The starting design is an 88-residue helical minibinder that lays its first and third helices against a STAS domain-containing protein from Amycolatopsis.

Target sequence: MASGPESVSGFEIEALRRAGAVVVRVAGEVDLAAVPWLRRFLARALADRPALLVVDLSGVEFLGIRAVSELVRARRAAGEATQVRVVAPGGASLRPLTLAGVTREVSVTATLAQALADR

Starting binder sequence: MKTAKEKISEVLLKLHKITDYIEDNIDEVSVSEFKEAFSLLEELKKLLEENKDIDKETRYYAERLHDQALEDVKKLYKEYKKRKKERQ

Structure prediction before any mutation:
Amino acid sequence: MASGPESVSGFEIEALRRAGAVVVRVAGEVDLAAVPWLRRFLARALADRPALLVVDLSGVEFLGIRAVSELVRARRAAGEATQVRVVAPGGASLRPLTLAGVTREVSVTATLAQALADR
Amino acid sequence: MKTAKEKISEVLLKLHKITDYIEDNIDEVSVSEFKEAFSLLEELKKLLEENKDIDKETRYYAERLHDQALEDVKKLYKEYKKRKKERQ
């Protein structure tokens, strides 16, 4: 369940595993209804204690303030044990992060390849 | 000197922090935390109304973020009142 895709009206989330990294891919409208799903997937990813957690927002059409909060919460929960990187190519995925000032708290890259490269 | 965009970003950061704090401490907070959250929402609304020269993309995202944060704070307040009633 945690690794398979989940889909709710305009929102999709899935987890993929890669040699010591977990990639949580998120797409669509990440509003209040999506927050419990995002929280659950991030918590499960961190429970595996990976060296790297990547949250891939490249498919996001809107990222709400509570979703932004979940990324910060995940970064804090990861501590020094897990690196957290966020993929936000621009527009709808990056602008809310920048406006809320959270890019100072989480590492952001433009592509998944970039997020996975520096290991 | 802070730009309108920088002021908006500061308010959004404070909103994110206070709503996280309320959610994490829902049984311990008081009305004063909610008053702070609603005050930040009003400040954000005022910044958007008073700064007509903000680029369209920034305005669009900030307005959407305001609307979702307002709904989130209202939902948290409803939960807060429900929990207070159940403790009596």

All structures and binding effects described here are computed predictions, not measurements.

On binder helix 1, Leu12 and Leu13 rest against target Leu99 and Ala100, His16 meets target Ile65, Ser69 and Val72, and a run of acidic residues faces target Arg39, Arg66 and Arg73. Binder helix 3 runs from target Arg95, past Phe62, to Leu32. Each variant applies substitutions to the best binder so far, called the incumbent, and is compared with it.

## Variant 1: E71N

E71N, in helix 3, leaves the modelled interface about the same. Binder Glu71 only grazes target Leu32, and asparagine makes no lasting contact, while binder Lys75 picks up Leu32. There is apparently little to lose here, and the starting design stays.

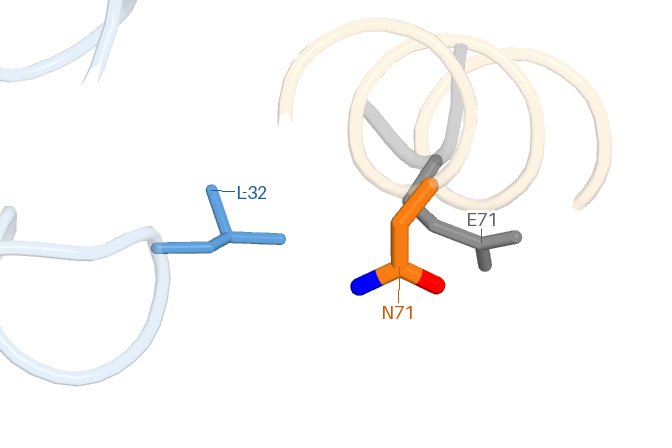
E71N beside target Leu32, with the old side chain gray, the new one orange and target residues blue. Throughout, dashed lines are the polar contacts of just the one model drawn; the discussion ignores those that don't recur across predictions.

## Variant 2: H16M

With H16M, in helix 1, the modelled interface improves greatly. Binder His16 hydrogen-bonds to target Ser69 and touches Ile65 and Val72. Methionine gives up that bond and lies against target Ile65, Val68 and Ser69. A flexible, nonpolar chain probably fits this largely hydrophobic patch better than a polar ring. This variant becomes the incumbent.

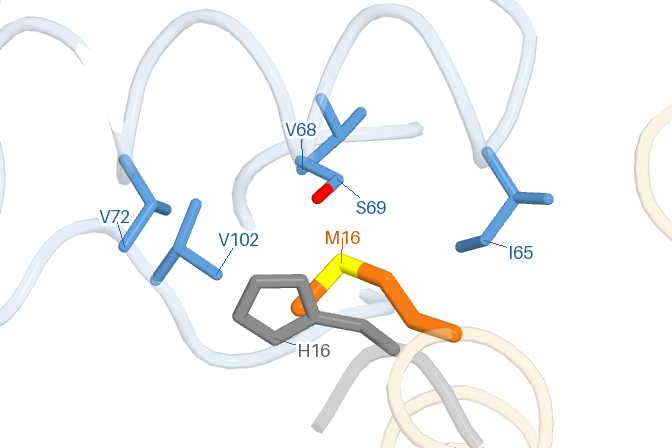
H16M among target Ile65, Val68, Ser69, Val72 and Val102.

## Variant 3: K5Q+D24K+R64Y

K5Q+D24K+R64Y is a poorer predicted binder and is dropped. Binder Gln5 removes a positive charge near target Arg95, but binder Lys24 turns a salt bridge with target Arg73 into a meeting of like charges. In helix 3, Tyr64 keeps the arginine's contact with target Phe62 but loses its bridge to Glu29. The lost charge pairs are plausible causes, though neither is tested alone.

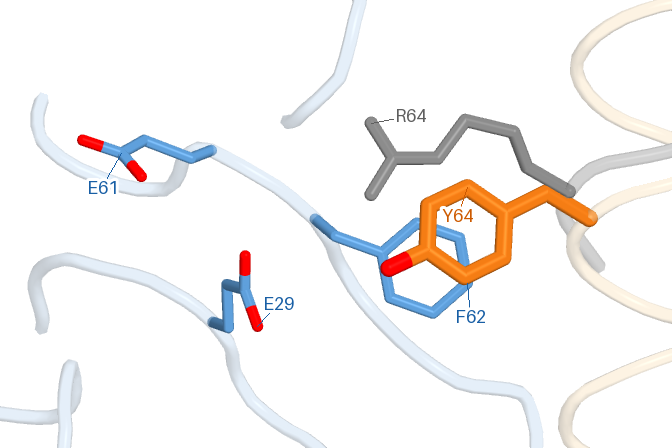
R64Y with target Glu29, Glu61 and Phe62.

## Variant 4: Y61V

The modelled interface deteriorates with Y61V, in helix 3. Binder Tyr61 covers target Gly91, Ala92 and Arg95 and hydrogen-bonds to the Ala92 backbone. Valine contacts target Arg95, Pro96 and Leu99 instead, which seems not to compensate for the ring's reach and hydrogen bond. Tyrosine stays.

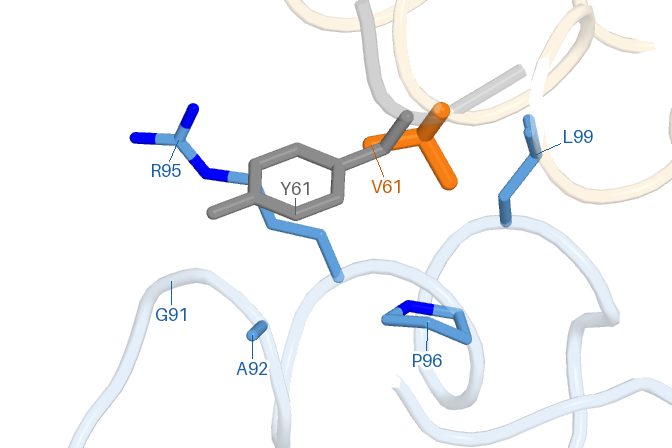
Y61V with target Gly91, Ala92, Arg95, Pro96 and Leu99.

## Variant 5: S9M

S9M, in helix 1, makes little difference to predicted binding and is not kept. Binder Ser9 hydrogen-bonds to the backbone of target Leu99, whereas methionine leans against that residue. The polar and nonpolar contacts may be of similar worth.

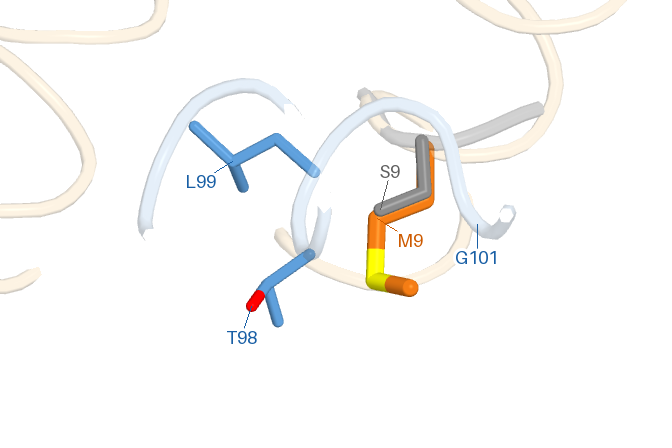
S9M near target Thr98, Leu99 and Gly101.

## Variant 6: E57D

Under E57D, in helix 3, the modelled interface holds level. Both acids lie against target Arg95 and form a salt bridge with it, suggesting that the shorter chain reaches well enough. The incumbent keeps Glu57.

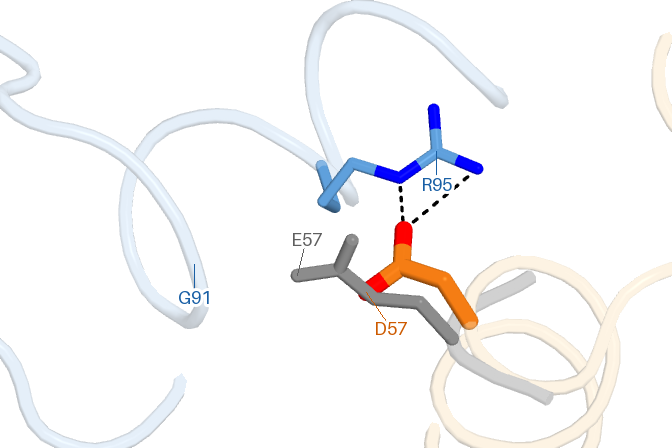
E57D with target Gly91 and Arg95.

## Variant 7: Y61R

Y61R is a much poorer predicted binder. Of the tyrosine's target partners, arginine retains only Ala92, without the hydrogen bond. Binder Glu57 also loses its bridge to target Arg95, and binder Leu65 parts from target Phe62 and Leu99. As with valine, losing the ring probably hurts, and a positive charge near target Arg95 may add to the cost. The incumbent stands.

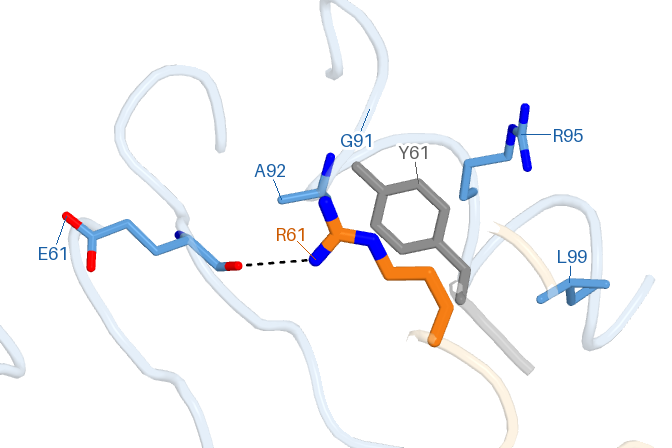
Y61R with target Glu61, Gly91, Ala92, Arg95 and Leu99.

## Variant 8: L12P+D20S+L65F

With L12P+D20S+L65F, the modelled interface deteriorates sharply. Binder Pro12 still touches target Leu99, but proline lacks the backbone hydrogen that helices rely on and may distort helix 1. Binder Ser20 replaces a salt bridge to target Arg66 with a hydrogen bond. In helix 3, Phe65 meets only target Ile65, where leucine spans Phe62, Gly64, Pro96 and Leu99. Any of these could contribute, and none is kept.

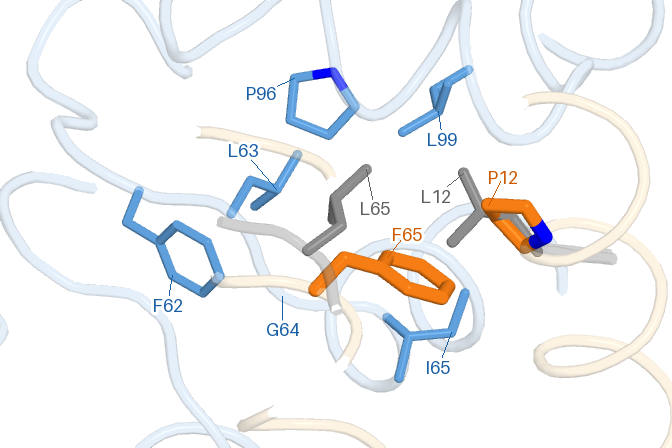
L65F and L12P with target Phe62, Gly64, Ile65, Pro96 and Leu99.

## Variant 9: D72R

D72R, in helix 3, gives a far poorer predicted binder and is discarded. Binder Asp72 sits against target Leu32, but the variant cannot be placed reliably, so its contacts are unknown. Repulsion from nearby target Arg66 is one possible cause.

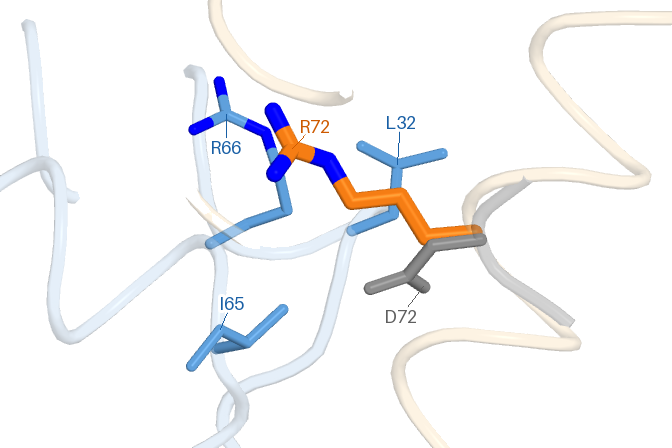
D72R laid onto the earlier design's pose, with target Leu32, Ile65 and Arg66.

## Variant 10: S9A+D24F+K75P

The modelled interface deteriorates under S9A+D24F+K75P, so the incumbent remains. Binder Ala9 cannot make serine's hydrogen bond to target Leu99. Binder Phe24 lies against target Arg39 and Arg73 but forfeits the salt bridge to the latter. Binder Pro75 loses target Leu32 and may strain helix 3. Their separate costs are unresolved.

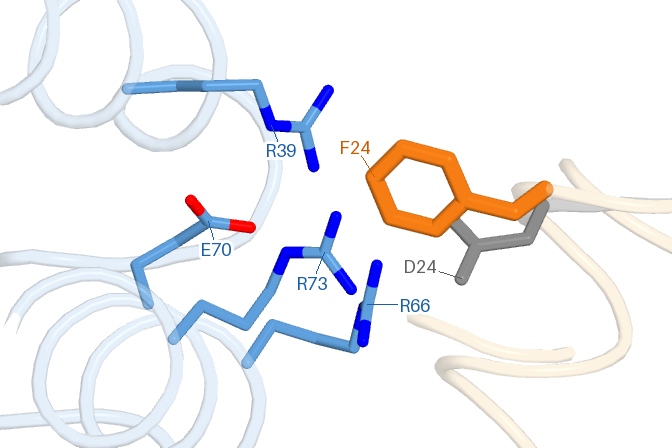
D24F with target Arg39, Arg66, Glu70 and Arg73.

## Variant 11: S9W+D20Y+L76M

S9W+D20Y+L76M is a much poorer predicted binder and is set aside. In the incumbent, Ser9 bonds to the target Leu99 backbone, Asp20 engages target Arg66 and Ser69, and Leu76, in helix 3, brushes target Leu32. The variant has no trustworthy placement, so new contacts cannot explain the result. Bulky rings replacing small polar groups may crowd helix 1.

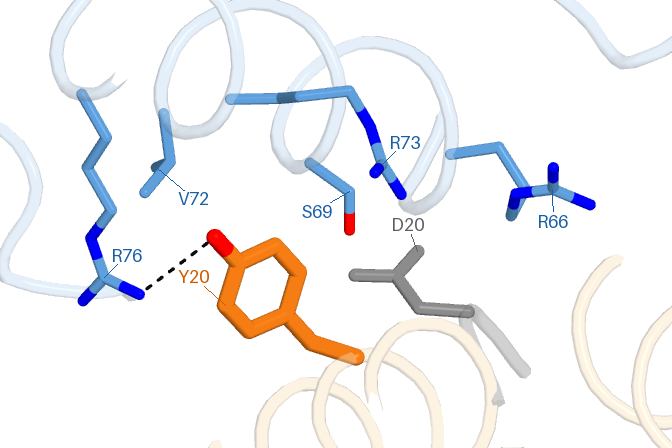
D20Y with target Arg66, Ser69, Val72, Arg73 and Arg76.

## Variant 12: L65P

L65P makes the modelled interface deteriorate severely. Binder Leu65 fills the space among target Phe62, Gly64, Pro96 and Leu99, while proline scarcely reaches Phe62. Lost hydrophobic contact and a disturbed helix 3 probably both matter. Leucine stays.

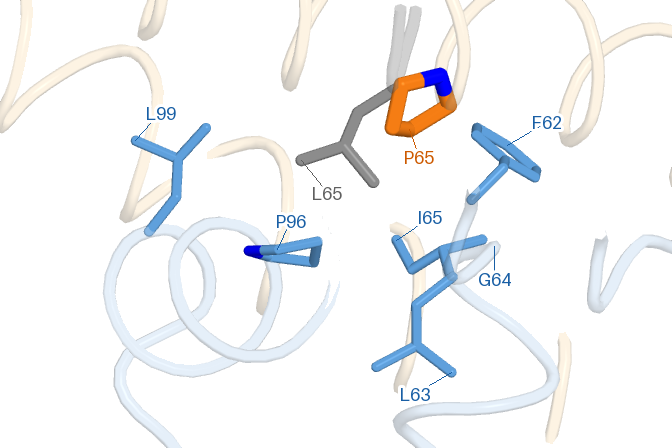
L65P with target Phe62, Gly64, Ile65, Pro96 and Leu99.

## Variant 13: D72E

Predicted binding is essentially unchanged by D72E. Binder Glu72 keeps the contact with target Leu32 and adds a salt bridge to Arg66, while binder Gln68 loses target Asp31. An exposed salt bridge competes with water and may earn little. The incumbent keeps Asp72.

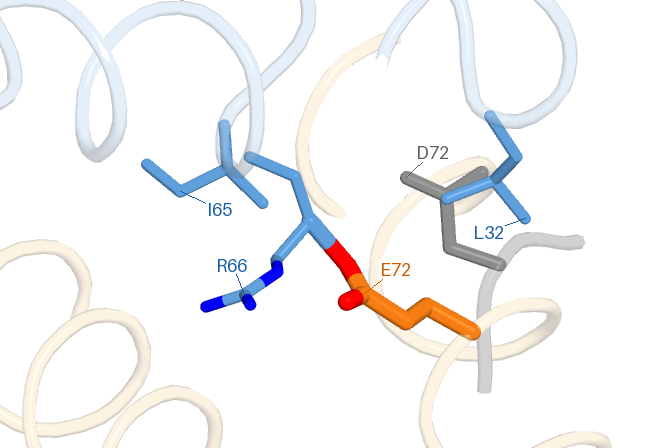
D72E with target Leu32, Ile65 and Arg66.

## Variant 14: T19L

T19L, in helix 1, is a better predicted binder and becomes the incumbent. Binder Thr19 only skims target Arg66, whereas leucine settles against it. Arginine has a hydrocarbon stem beneath its charged tip, and a larger, nonpolar side chain plausibly suits this neighbourhood.

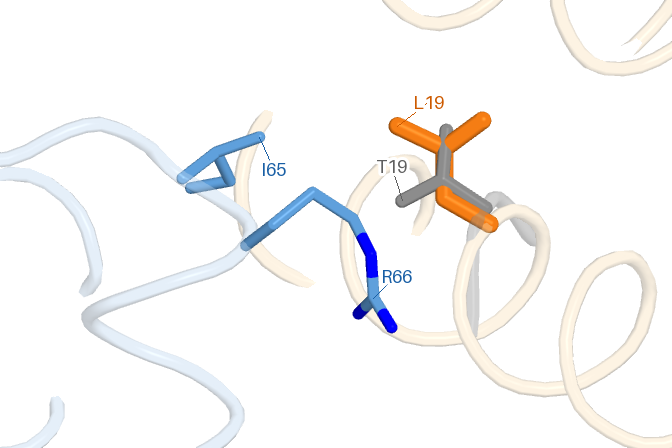
T19L beside target Ile65 and Arg66.

## Variant 15: L19Y+Y61S+L65F

With L19Y+Y61S+L65F, the modelled interface deteriorates greatly. Binder Tyr19 keeps target Arg66 and adds a hydrogen bond to it, but binder Ser61 abandons target Gly91, Ala92 and Arg95. Binder Phe65 exchanges target Phe62 for Ile65. The earlier replacements of binder Tyr61 make its loss a likely contributor, though the others may share the cost. Nothing is carried forward.

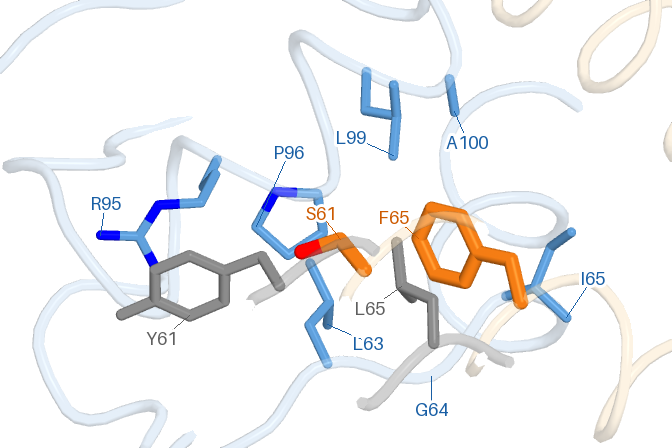
L65F and Y61S with target Gly64, Ile65, Arg95, Pro96 and Leu99.

## Variant 16: D72T

D72T is neither a better nor a poorer predicted binder, and the incumbent stands. Threonine contacts target Arg66 where aspartate contacts Leu32. Binder position 72 apparently does not need a negative charge.

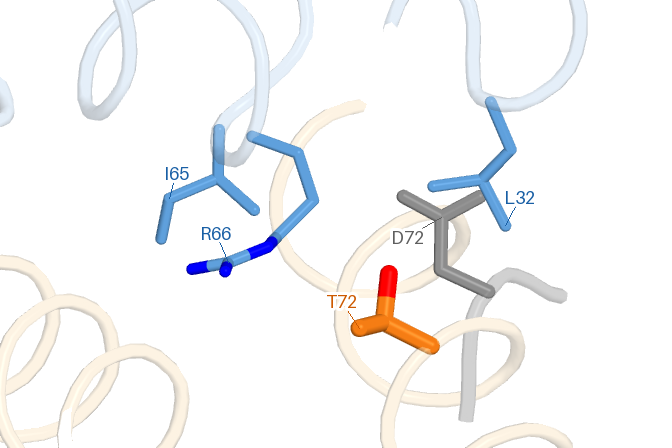
D72T with target Leu32, Ile65 and Arg66.

## Variant 17: T58D+Q68D+D72T

The modelled interface improves with T58D+Q68D+D72T, all in helix 3, making this the incumbent. Binder Asp58 turns a hydrogen bond with target Arg95 into a salt bridge and touches Leu99. Binder Asp68 keeps target Phe62, leaves Asp31, and shifts a backbone hydrogen bond from Gly64 to Ile65. That is the start of a target helix, where free backbone amides often welcome an acid. Binder Thr72 again meets target Arg66. Since D72T alone is neutral, the gain probably involves one or both new aspartates.

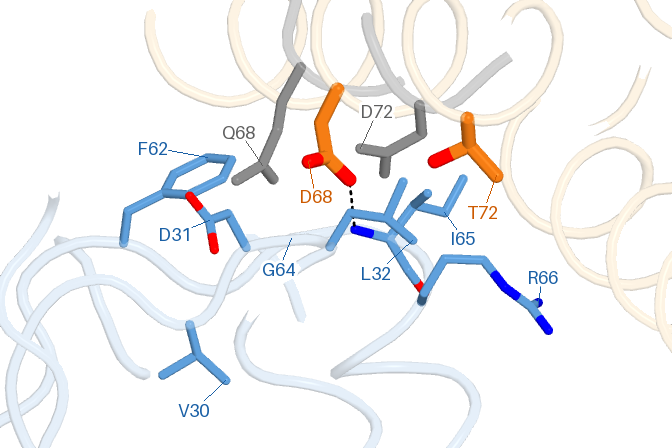
Q68D and D72T with target Asp31, Leu32, Phe62, Gly64, Ile65 and Arg66.

## Variant 18: S9I+L13Y+K82R

S9I+L13Y+K82R yields a better predicted binder and takes over as incumbent. In helix 1, Ile9 trades serine's hydrogen bond for nonpolar contact with target Leu99. Binder Leu13 hardly reaches target Ala100, but tyrosine covers Ala100 and Val102 and hydrogen-bonds to target Glu105. Binder position 82, in helix 3, makes no consistent contact before or after. The tyrosine's reach is an attractive explanation, but no variant isolates it.

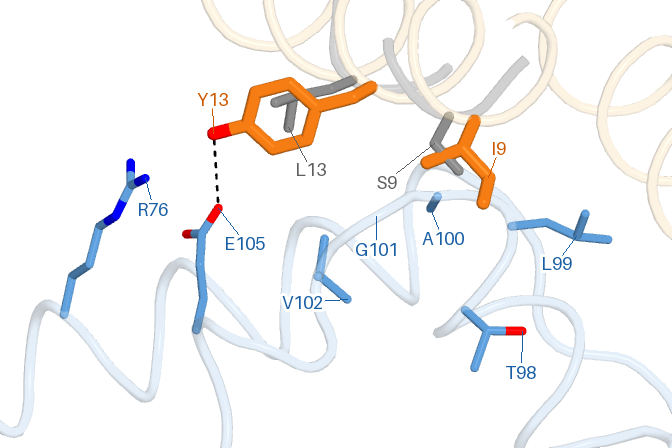
L13Y and S9I with target Arg76, Leu99, Ala100, Val102 and Glu105.

## Variant 19: L19I

L19I leaves the modelled interface about where it is, so Leu19 stays in the binder. Leucine lies against target Arg66, while isoleucine only brushes Ile65 and Arg66, and binder Ala69 gains contact with target Ile65. Nonpolar bulk may matter more here than an exact fit.

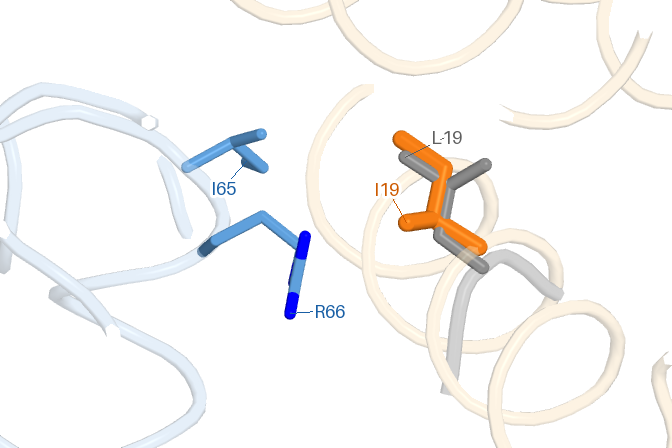
L19I beside target Ile65 and Arg66.

## The final design and what the target favors

The best design is variant 18, which carries S9I+L13Y+H16M+T19L+T58D+Q68D+D72T+K82R. It is a far better predicted binder than the start, and its interface is modelled with confidence.

Final binder sequence: MKTAKEKIIEVLYKLMKILDYIEDNIDEVSVSEFKEAFSLLEELKKLLEENKDIDKEDRYYAERLHDDALETVKKLYKEYKRRKKERQ

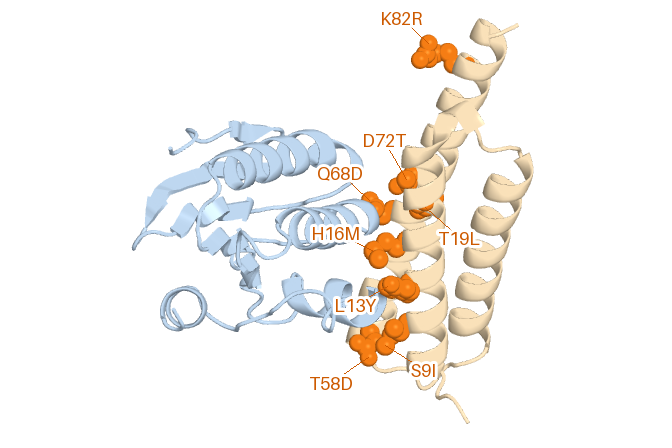
The final complex, with the target pale blue, the binder pale orange and side chains that differ from the start as orange spheres.

On binder helix 1, the predictions favor nonpolar side chains facing the target helix that begins at Ile65: methionine at binder position 16 and leucine or isoleucine at 19. On helix 3, they favor Tyr61 reaching the target Ala92 backbone and Leu65 lying among target Phe62, Pro96 and Leu99. Single substitutions support all of these. Binder Tyr13 and Ile9 are supported only as part of a group.

Around this core, the predictions favor acids: binder positions 20, 23 and 24 toward target Arg39, Arg66 and Arg73, positions 55, 57 and 58 toward target Arg95, and position 68 at the target Ile65 backbone. That pattern rests mostly on contacts and combined substitutions. Binder position 71 tolerates asparagine, and 72 accepts aspartate, glutamate or threonine.

The predictions argue against replacing binder Tyr61, putting proline in the contacting helices, and bringing positive charge up to the target's arginines. More tentatively, they also disfavor aromatic rings at binder positions 20, 24 and 65.